# Designing a minibinder for Internalin-A

The target is Internalin-A from Mycolicibacterium: MSLNDIYGDGDDLSAIIDDPDALLAWFEKASTTAASRRAQIQAASREVRDEFDAELGFPGCDISINQNAIGGITRSARLDSRADLSEAQWEQLGAFMAAHDITGLNTTFIPRTDLDFLQHVPFITALNFAERATSIEGLHCLSDQLQWLAWSTQRKHSLSVLRRFPHLRVLAIGRGKDFDVLAELRELRWISVNNTAMPTLDILTGLPNIQRVTLGSGKPPDLSALATLPQLQFLDIGQWRQLTDTDLAVLSDCTGLRALELSGLPNITALPDLSRLTHLQVVAIESMKSLVDISGLAAAPNLTWLWAYSKAFTNQSFAPFLGHPTLTSLTPGESTAVYTAVAEQFPNPPFPGKRYDSAYINYRAALYHHTGGLPSAHTS

The starting binder: SDVDELLEEYEDVDLENVTKDDIKKFQENQIIFETLIDSGDLTDEEIERLLKLRRIFIDKKQDFD

Backbone model:
């Protein structure tokens, strides 16, 4: 089985979207394929890890293979707070990483207040940097080949240094300042903002390659820039608490969306009419305490998979989905009674009830494949 | 591990009686939750543990609004 076969690469979901049995089989295959791929990754990680332990064995250092690197499998060194490495140990780690094609580095929890250790690993392409850093001057040690960056700090460091990394494809940011540089990062495919001081989303306007946006918490209510992103396929909006139904109306204009996740939006009472989102197939809704009217979502003509986990929903919330032409998987409500009542309304229910966590994990794995998170392919 | 280190910050939280301080700590760590969940390097069990905890905090935060 090749890597291309693991996530159904080359599959045309539009060819099976009107066949509920074929679509369910695709989700089951994707879930099994993802589990098998993770097992293969674990086996490969043990081999490299055993070699690391024999040669170096530093406390708090773990060697793994991860799937979030752009273009496929990459290897990472993941360090925790026990990894208080000396200069010589950093040099040894860097040499080991270079010899084994380990280009990811996660240093979120290490006990450093600077990033000068990066001088020993200038070749890395993925970095989660130390959250305690009071100096980020060490970022200047890295080559311009950095493709993945988690800006994990709670400090308002200047983002202007990102100009050095024109090939960034994935950027997760929390706190920071000088956000205007983001408009220059034209290779970005996924931007994630969490607990952010970002003053406006207008900075993202027209960025040509963004396929995924995660708004994980923040404040600016004007979402209009999202409709200007020509390749936007995946949108996750969480804990953007000031949003009203009027603000969310922009979703009706994000017609390229294939997947949508909404969570923790307490002032949203109804979803807008999504009938123009002809590519929207996968939706997850969680923790939407005021949301009672999801009829706008039922208008999405190719919706296939719905995970709708909120205490506000009742069986009446799902009545608009009766007879939906393509919906084959529905996980309604958080209570057994609501789930049972909704399932009983569907003669020959086309969707199995699954445990929340298994279904959600499979949804995210399928979504990763669906949204073309792999940079080598305009894969969908 | 970095996942265990993150989860350890919440071991003493009473998940039935989450406080405003607990929610603030979650919000400050949210970028770490999201980047780990989406890293592609976690087992199914690790992802389940992070997602369950994340959902609890998102749900409980709405009780303070």
């Amino acid at each position: 089985m090749s890597l291309n076969d693991i996530y159904g690469d080359g599959d045309d979901l539009s060819a099976i979207i009107d066949d509920p049995d074929a679509l369910l089989a695709w989700f089951e295959k994707a879930s099994t394929t993802a589990a098998s791929r993770r097992a293969q990754i674990q086996a490969a990680s043990r081999e490299v890890r055993d070699e690391f332990d024999a040669e170096l064995g530093f406390p708090g250092c773990d060697i793994s293979i991860n799937q979030n690197a752009i273009g496929g499998i990459t290897r990472s060194a993941r360090l925790d707070s026990r990894a208080d490495l000396s200069e010589a140990q950093w040099e040894q780690l860097g040499a080991f990483m270079a010899a084994h094609d380990i280009t990811g580095l996660n240093t979120t929890f290490i006990p450093r207040t600077d990033l000068d250790f990066l001088q020993h690993v200038p070749f890395i392409t993925a970095l989660n940097f130390a959250e305690r850093a009071t100096s980020i001057e060490g970022l200047h040690c890295l080559s311009d080949q950095l493709q993945w960056l988690a800006w994990s700090t709670q400090r308002k460091h200047s983002l202007s240094v990102l100009r050095r990394f024109p090939h960034l494809r994935v950027l997760a940011i929390g706190r920071g300042k000088d956000f205007d540089v983001l408009a220059e990062l034209r290779e970005l495919r996924w931007i994630s903002v969490n607990n952010t001081a970002m003053p406006t989303l207008d900075i993202l306007t027209g960025l040509p390659n963004i396929q995924r946006v995660t708004l994980g918490s923040g404040k600016p209510p004007d979402l209009s820039a999202l409709a200007t992103l020509p390749q936007l396929q995946f949108l996750d909006i969480g804990q953007w608490r000031q949003l009203t139904d009027t603000d969310l109306a922009v979703l009706s204009d994000c017609t390229g969306l294939r997947a949508l996740e909404l969570s923790g939006l307490p002032n949203i009472t109804a979803l807008p009419d999504l009938s123009r989102l002809t590519h929207l197939q996968v939706v997850a809704i969680e923790s939407m305490k005021s949301l009672v009217d999801i009829s706008g979502l039922a208008a999405a003509p190719n919706l296939t998979w719905l995970w709708a986990y909120s205490k506000a929903f009742t069986n009446q919330s799902f009545a608009p989905f009766l007879g939906h032409p393509t919906l084959t998987s529905l996980t309604p409500g958080e209570s057994t009674a609501v789930y049972t009542a909704v399932a009983e309304q569907f003669p020959n229910p086309p969707f199995p009830g699954k445990r929340y966590d298994s279904a959600y994990i499979n949804y995210r794995a399928a979504l990763y494949h669906h949204t073309g998170g792999l940079p080598s392919a305009h894969t969908s | 591990s970095d996942v265990d280190e993150l989860l350890e910050e919440y071991e003493d939280v009473d998940l039935e009686n989450v406080t405003k301080d607990d929610i603030k700590k979650f919000q400050e760590n949210q970028i770490i939750f999201e980047t780990l969940i989406d890293s592609g390097d976690l087992t199914d069990e690790e992802i389940e543990r992070l997602l369950k905890l994340r959902r609890i905090f998102i749900d409980k935060k709405q009780d303070f609004d």

All structures and binding effects here are computed estimates, untested by experiment.

## Q30->N, I31->H, T35->M, E48->D

Problem: Binder Q30 hydrogen-bonds to target G216, S217 and Q239, I31 and T35 rest near target A172 and W148, and E48 pairs with target R355. Is predicted binding gained or reduced with these edits?

Solution: Sharply reduced, with no reliable pose. Shorter polar side chains may miss their partners, but no single edit can be blamed.

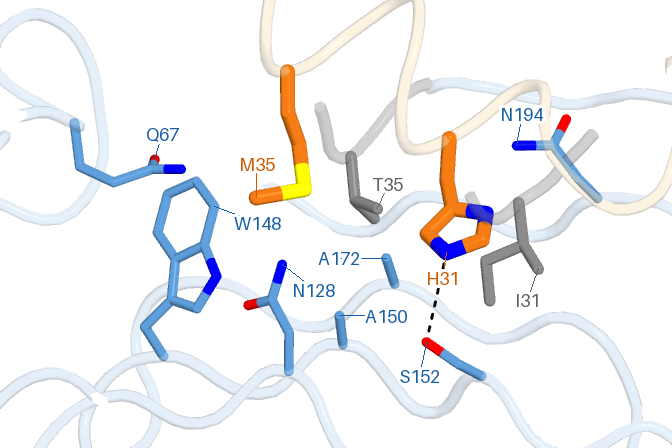
I31->H and T35->M near target W148, A150 and A172, with old side chains gray, new ones orange and target residues blue. Here and below, any dashes link polar atoms that lie close in one sampled model; a bond that most other predictions lack is treated as absent in the text.

## E5->G, E34->H, D38->S, D44->P

Problem: E5 hydrogen-bonds to target S81, E34 lies near target D236, D38 pairs with target R212 and R364, and D44 with target R38. Up, down or flat: modelled binding?

Solution: Far down, and the pose shifts. S38 hydrogen-bonds to target R212, but the salt bridges at 38 and 44 vanish, a plausible cost.

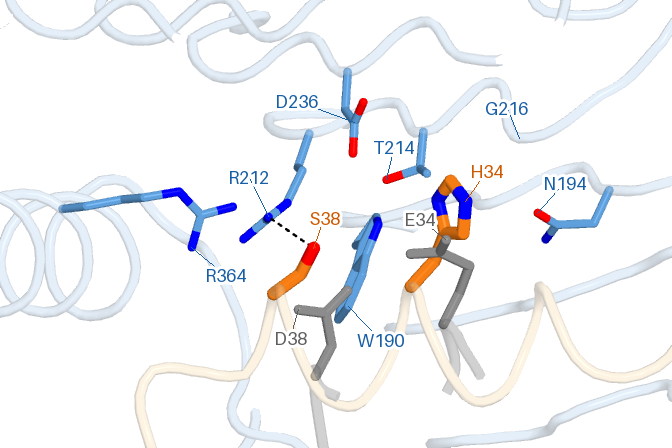
D38->S and E34->H beside target R212, D236 and R364.

## I31->F, T35->V, G40->K

Problem: I31 contacts target S152, A172, I173 and N194, T35 meets target W148 and A150, and G40 grazes target N66 and Q67. Do these edits weaken predicted binding?

Solution: Yes, greatly. No dependable pose emerges, so contacts cannot explain why.

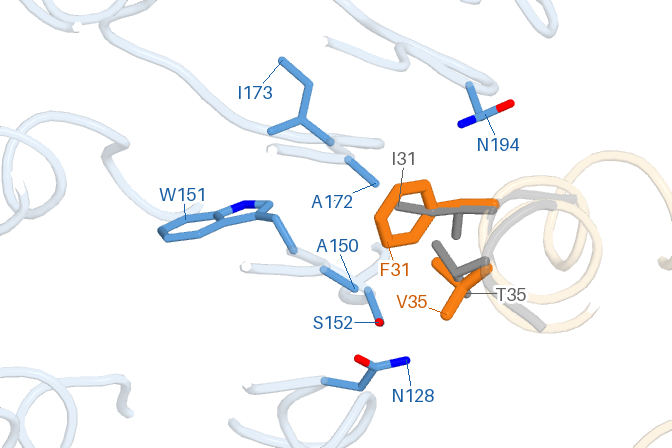
I31->F and T35->V overlaid on the earlier pose, near target A150, S152 and A172.

## E5->F, E28->T, E48->F

Problem: E5 bonds to target S81, E28 to target Q154, and E48 to target R355. Are these edits a predicted help, a hindrance or neither?

Solution: A hindrance. In a shifted pose, F5 lies against target F109 and T28 bonds to target Q154, but F48 finds no lasting partner. Added packing may not repay the lost polar contacts.

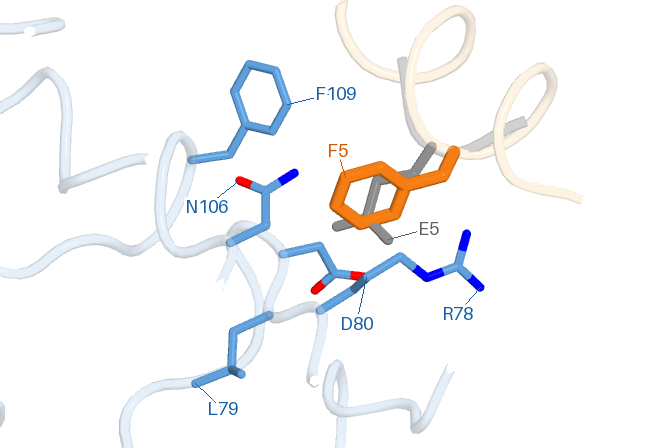
E5->F near target R78, D80 and F109, with the old binder overlaid on the new pose.

## D2->L, I31->F, D44->E

Problem: D2 and D44 form salt bridges with target R78 and R38, while I31 sits against target A172. Is computed binding gained or reduced?

Solution: Heavily reduced. L2 and E44 make only packing contacts, and F31 settles by target W151 and G174. Losing both salt bridges may contribute.

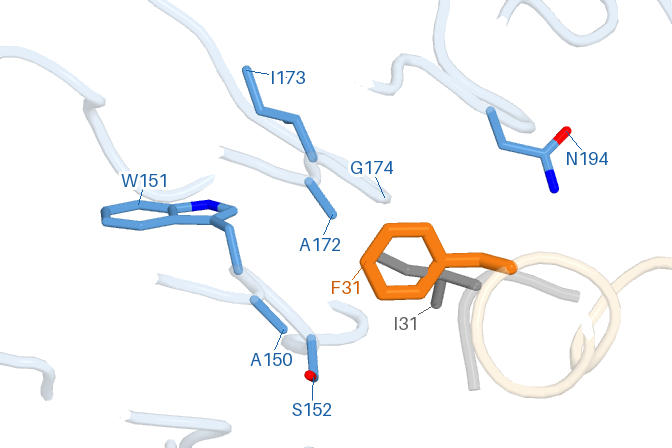
I31->F among target W151, A172, I173 and G174.

## L6->F, E28->M, D41->R, L42->F

Problem: L6 and L42 scarcely reach the target, E28 bonds to target Q154, and D41 pairs with target R78. Does predicted binding go up, down or stay flat?

Solution: Steeply down. The pose moves, and neither phenylalanine holds a contact. R41 bonds to target N66, but the charge reversal forfeits the salt bridge, which probably hurts.

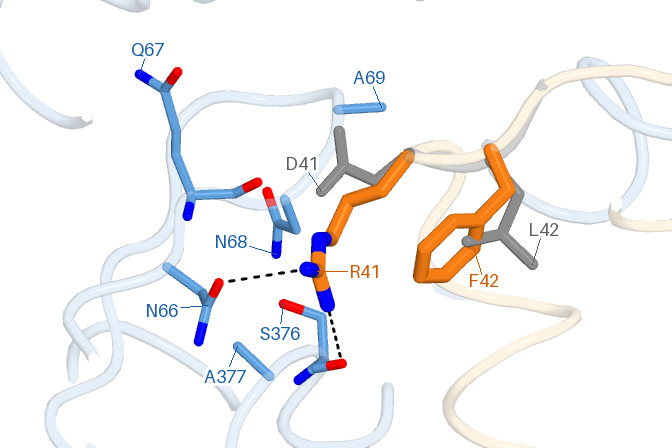
D41->R and L42->F near target N66 and Q67, with the old binder overlaid on the new pose.

## E9->P, E28->F, S39->G, R54->K

Problem: E9 brushes target F109, E28 bonds to target Q154, S39 skims target Q67, and R54 lies near target R364. Do these edits weaken modelled binding?

Solution: Yes, severely, leaving no trustworthy pose. Proline and glycine may destabilize the binder's helices.

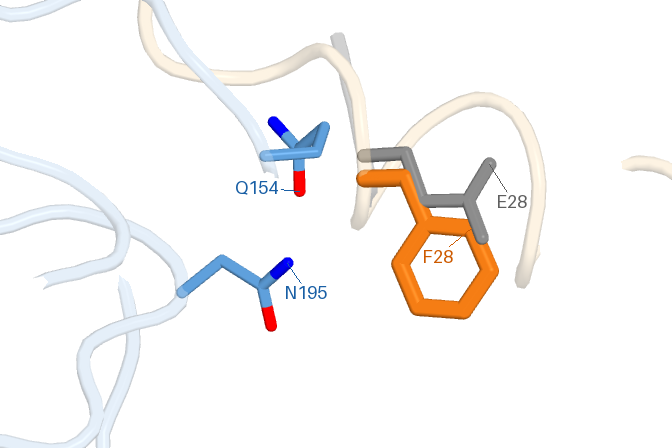
E28->F overlaid on the earlier pose, near target Q154 and N195.

## I31->L, S39->T, D44->E, D59->N

Problem: I31 touches target A172, S39 makes little contact, D44 pairs with target R38, and D59 bonds to target S287. What is the verdict on predicted binding: help, hindrance or neither?

Solution: A large hindrance. T39 reaches target W148, but L31 leaves target A172, and E44 and N59 hardly engage. These losses may add up.

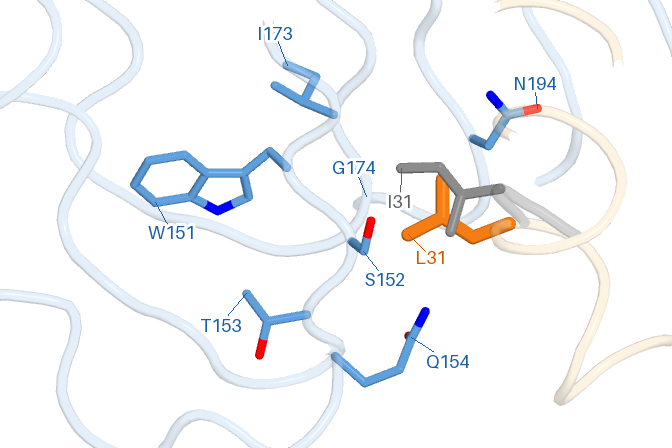
I31->L near target S152, G174 and N194.

## I31->M, L36->I, I58->L

Problem: I31 contacts target A172 and I173, L36 grazes target R78, and I58 meets target Q239 and S287. Is expected binding gained or reduced?

Solution: Reduced. M31 adds target A150 but drops I173, I36 reaches target F109, and L58 loses target S287. These exchanges offer no clear explanation.

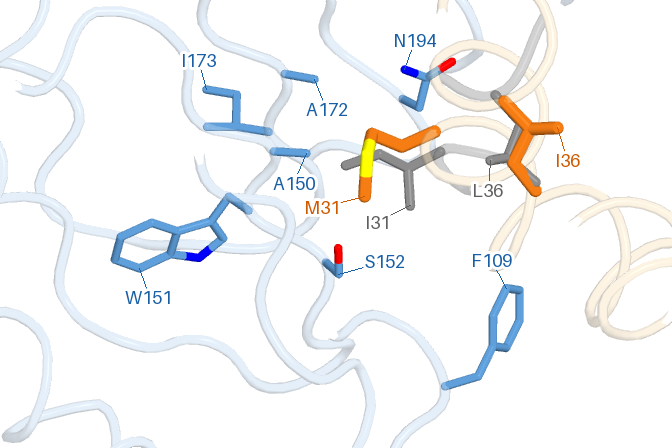
I31->M and L36->I near target F109, A150 and A172.

## E9->Q, N29->H, D44->E

Problem: E9 brushes target F109, N29 has no stable partner, and D44 pairs with target R38. Up, down or flat for predicted binding?

Solution: Up, so all three edits enter the running best. Q9 and H29 lightly touch target E131, and E44 meets target S358. Binder E34 and K61 escape like-charge neighbours, which may help. D44->E also appeared in two losing variants, so it earns no individual credit.

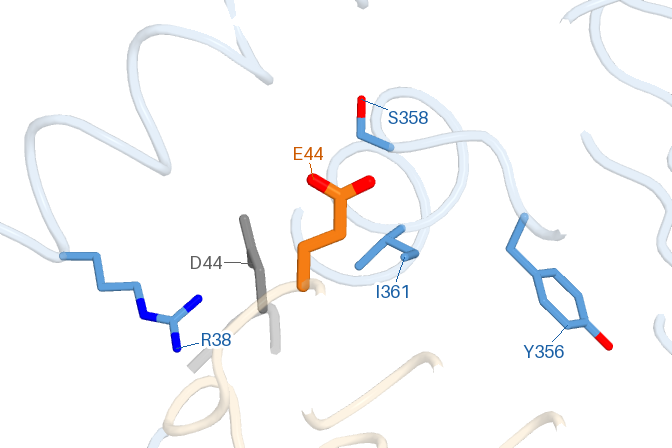
D44->E near target R38, S358 and I361.

## E5->K, Q30->G, R55->Q, D65->G

Problem: In the new running best, E5 bonds to target S81, Q30 to target Q239 and D65 to target R241, while R55 rests on target E286 and Y309. Do these edits weaken computed binding?

Solution: Yes, by a lot. Q55 keeps its packing, but the bonds at 5, 30 and 65 disappear. Glycine has no side chain to offer, probably part of the cost.

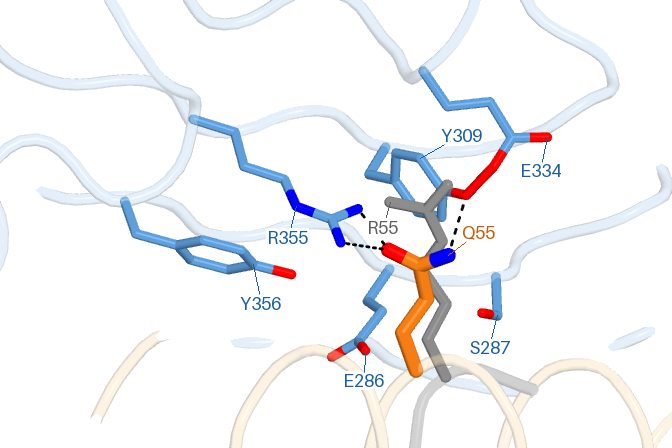
R55->Q beside target E286 and Y309.

## E28->N, I31->F, T35->V, D59->E

Problem: E28 bonds to target Q154, I31 sits by target S152 and A172, T35 touches target W148, and D59 bonds to target S287. Is the predicted effect a help, a hindrance or neither?

Solution: A help, and all four edits carry forward. The pose shifts, placing F31 against target W148, A150, V170, A172, W190 and S192, with V35 on both tryptophans. N28 and E59 retain their partners.

This largely hydrophobic patch plausibly suits an aromatic ring. Yet I31->F lost twice before, once alongside T35->V, so any benefit seems to depend on the surrounding sequence and pose.

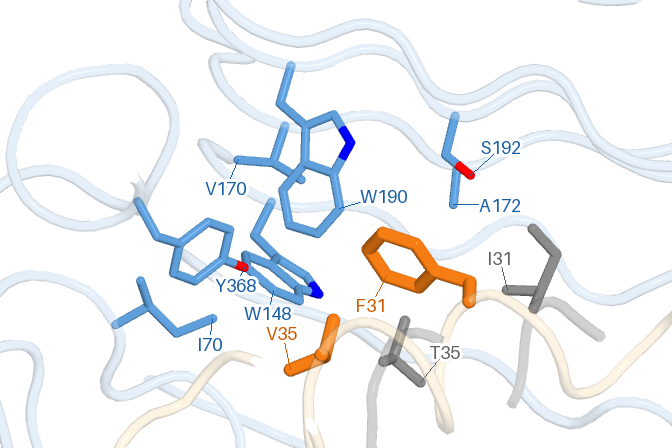
I31->F and T35->V against target W148, V170 and W190.

## Q27->N, G40->K, D41->E

Problem: Q27 contacts target N195 and S217, while G40 and D41 now only skim target R38 and its surroundings. Is predicted binding gained or reduced?

Solution: Reduced. K40 bonds to target N362 and E41 reaches target Q67 and N68, but N27 loses target S217 and binder Q30 loses its bond to target N194. The new loop contacts apparently fail to compensate.

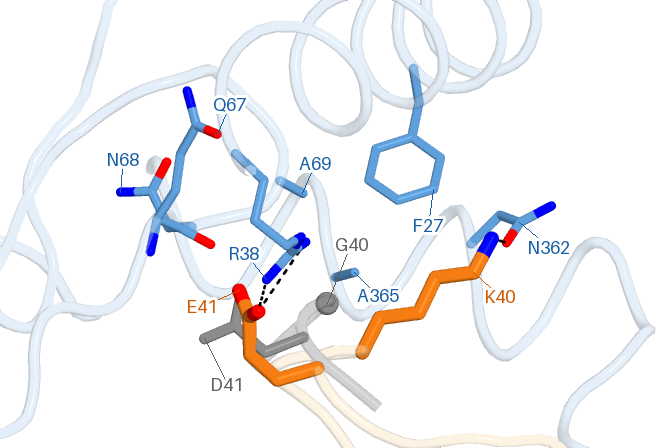
D41->E and G40->K near target Q67, N68 and N362.

## The overall best design

The best design combines E9->Q, E28->N, N29->H, I31->F, T35->V, D44->E and D59->E. It has a confidently modelled interface and is predicted to bind far better than the start.

Its sequence: SDVDELLEQYEDVDLENVTKDDIKKFQNHQFIFEVLIDSGDLTEEEIERLLKLRRIFIEKKQDFD

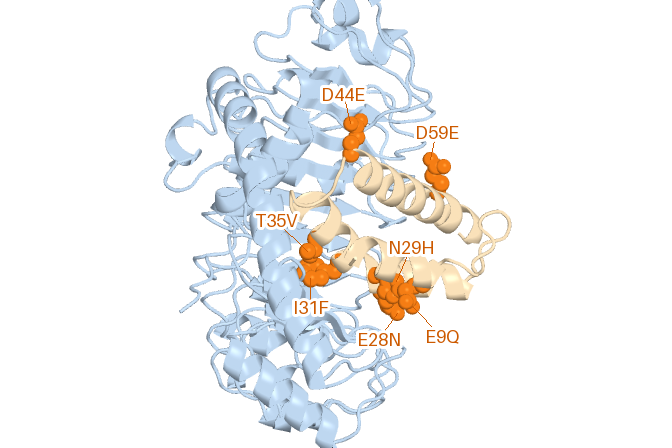
The final complex, with the target pale blue, the binder pale orange and changed side chains as orange spheres.

## What this target wants

The predictions favor a hydrophobic centre on the binder's second helix, with aromatic F31 and compact V35 against target W148 and W190. Beside it, polar H29 bonds to target E131, and Q30 to target N194 and Q239. On the third helix, I47 and L51 add nonpolar packing.

Complementary charges surround this centre. Binder acids D2, E34, D38, E44 and D65 meet target R78, R212, R364, K354 and R241. Binder R54 pairs with target E261, and R55 with target E286 and E334.

The predictions discourage stripping away these charged and polar contacts, putting proline or glycine in helices, and adding bulky groups that find no partner. Because every variant combines edits, these preferences remain inferences.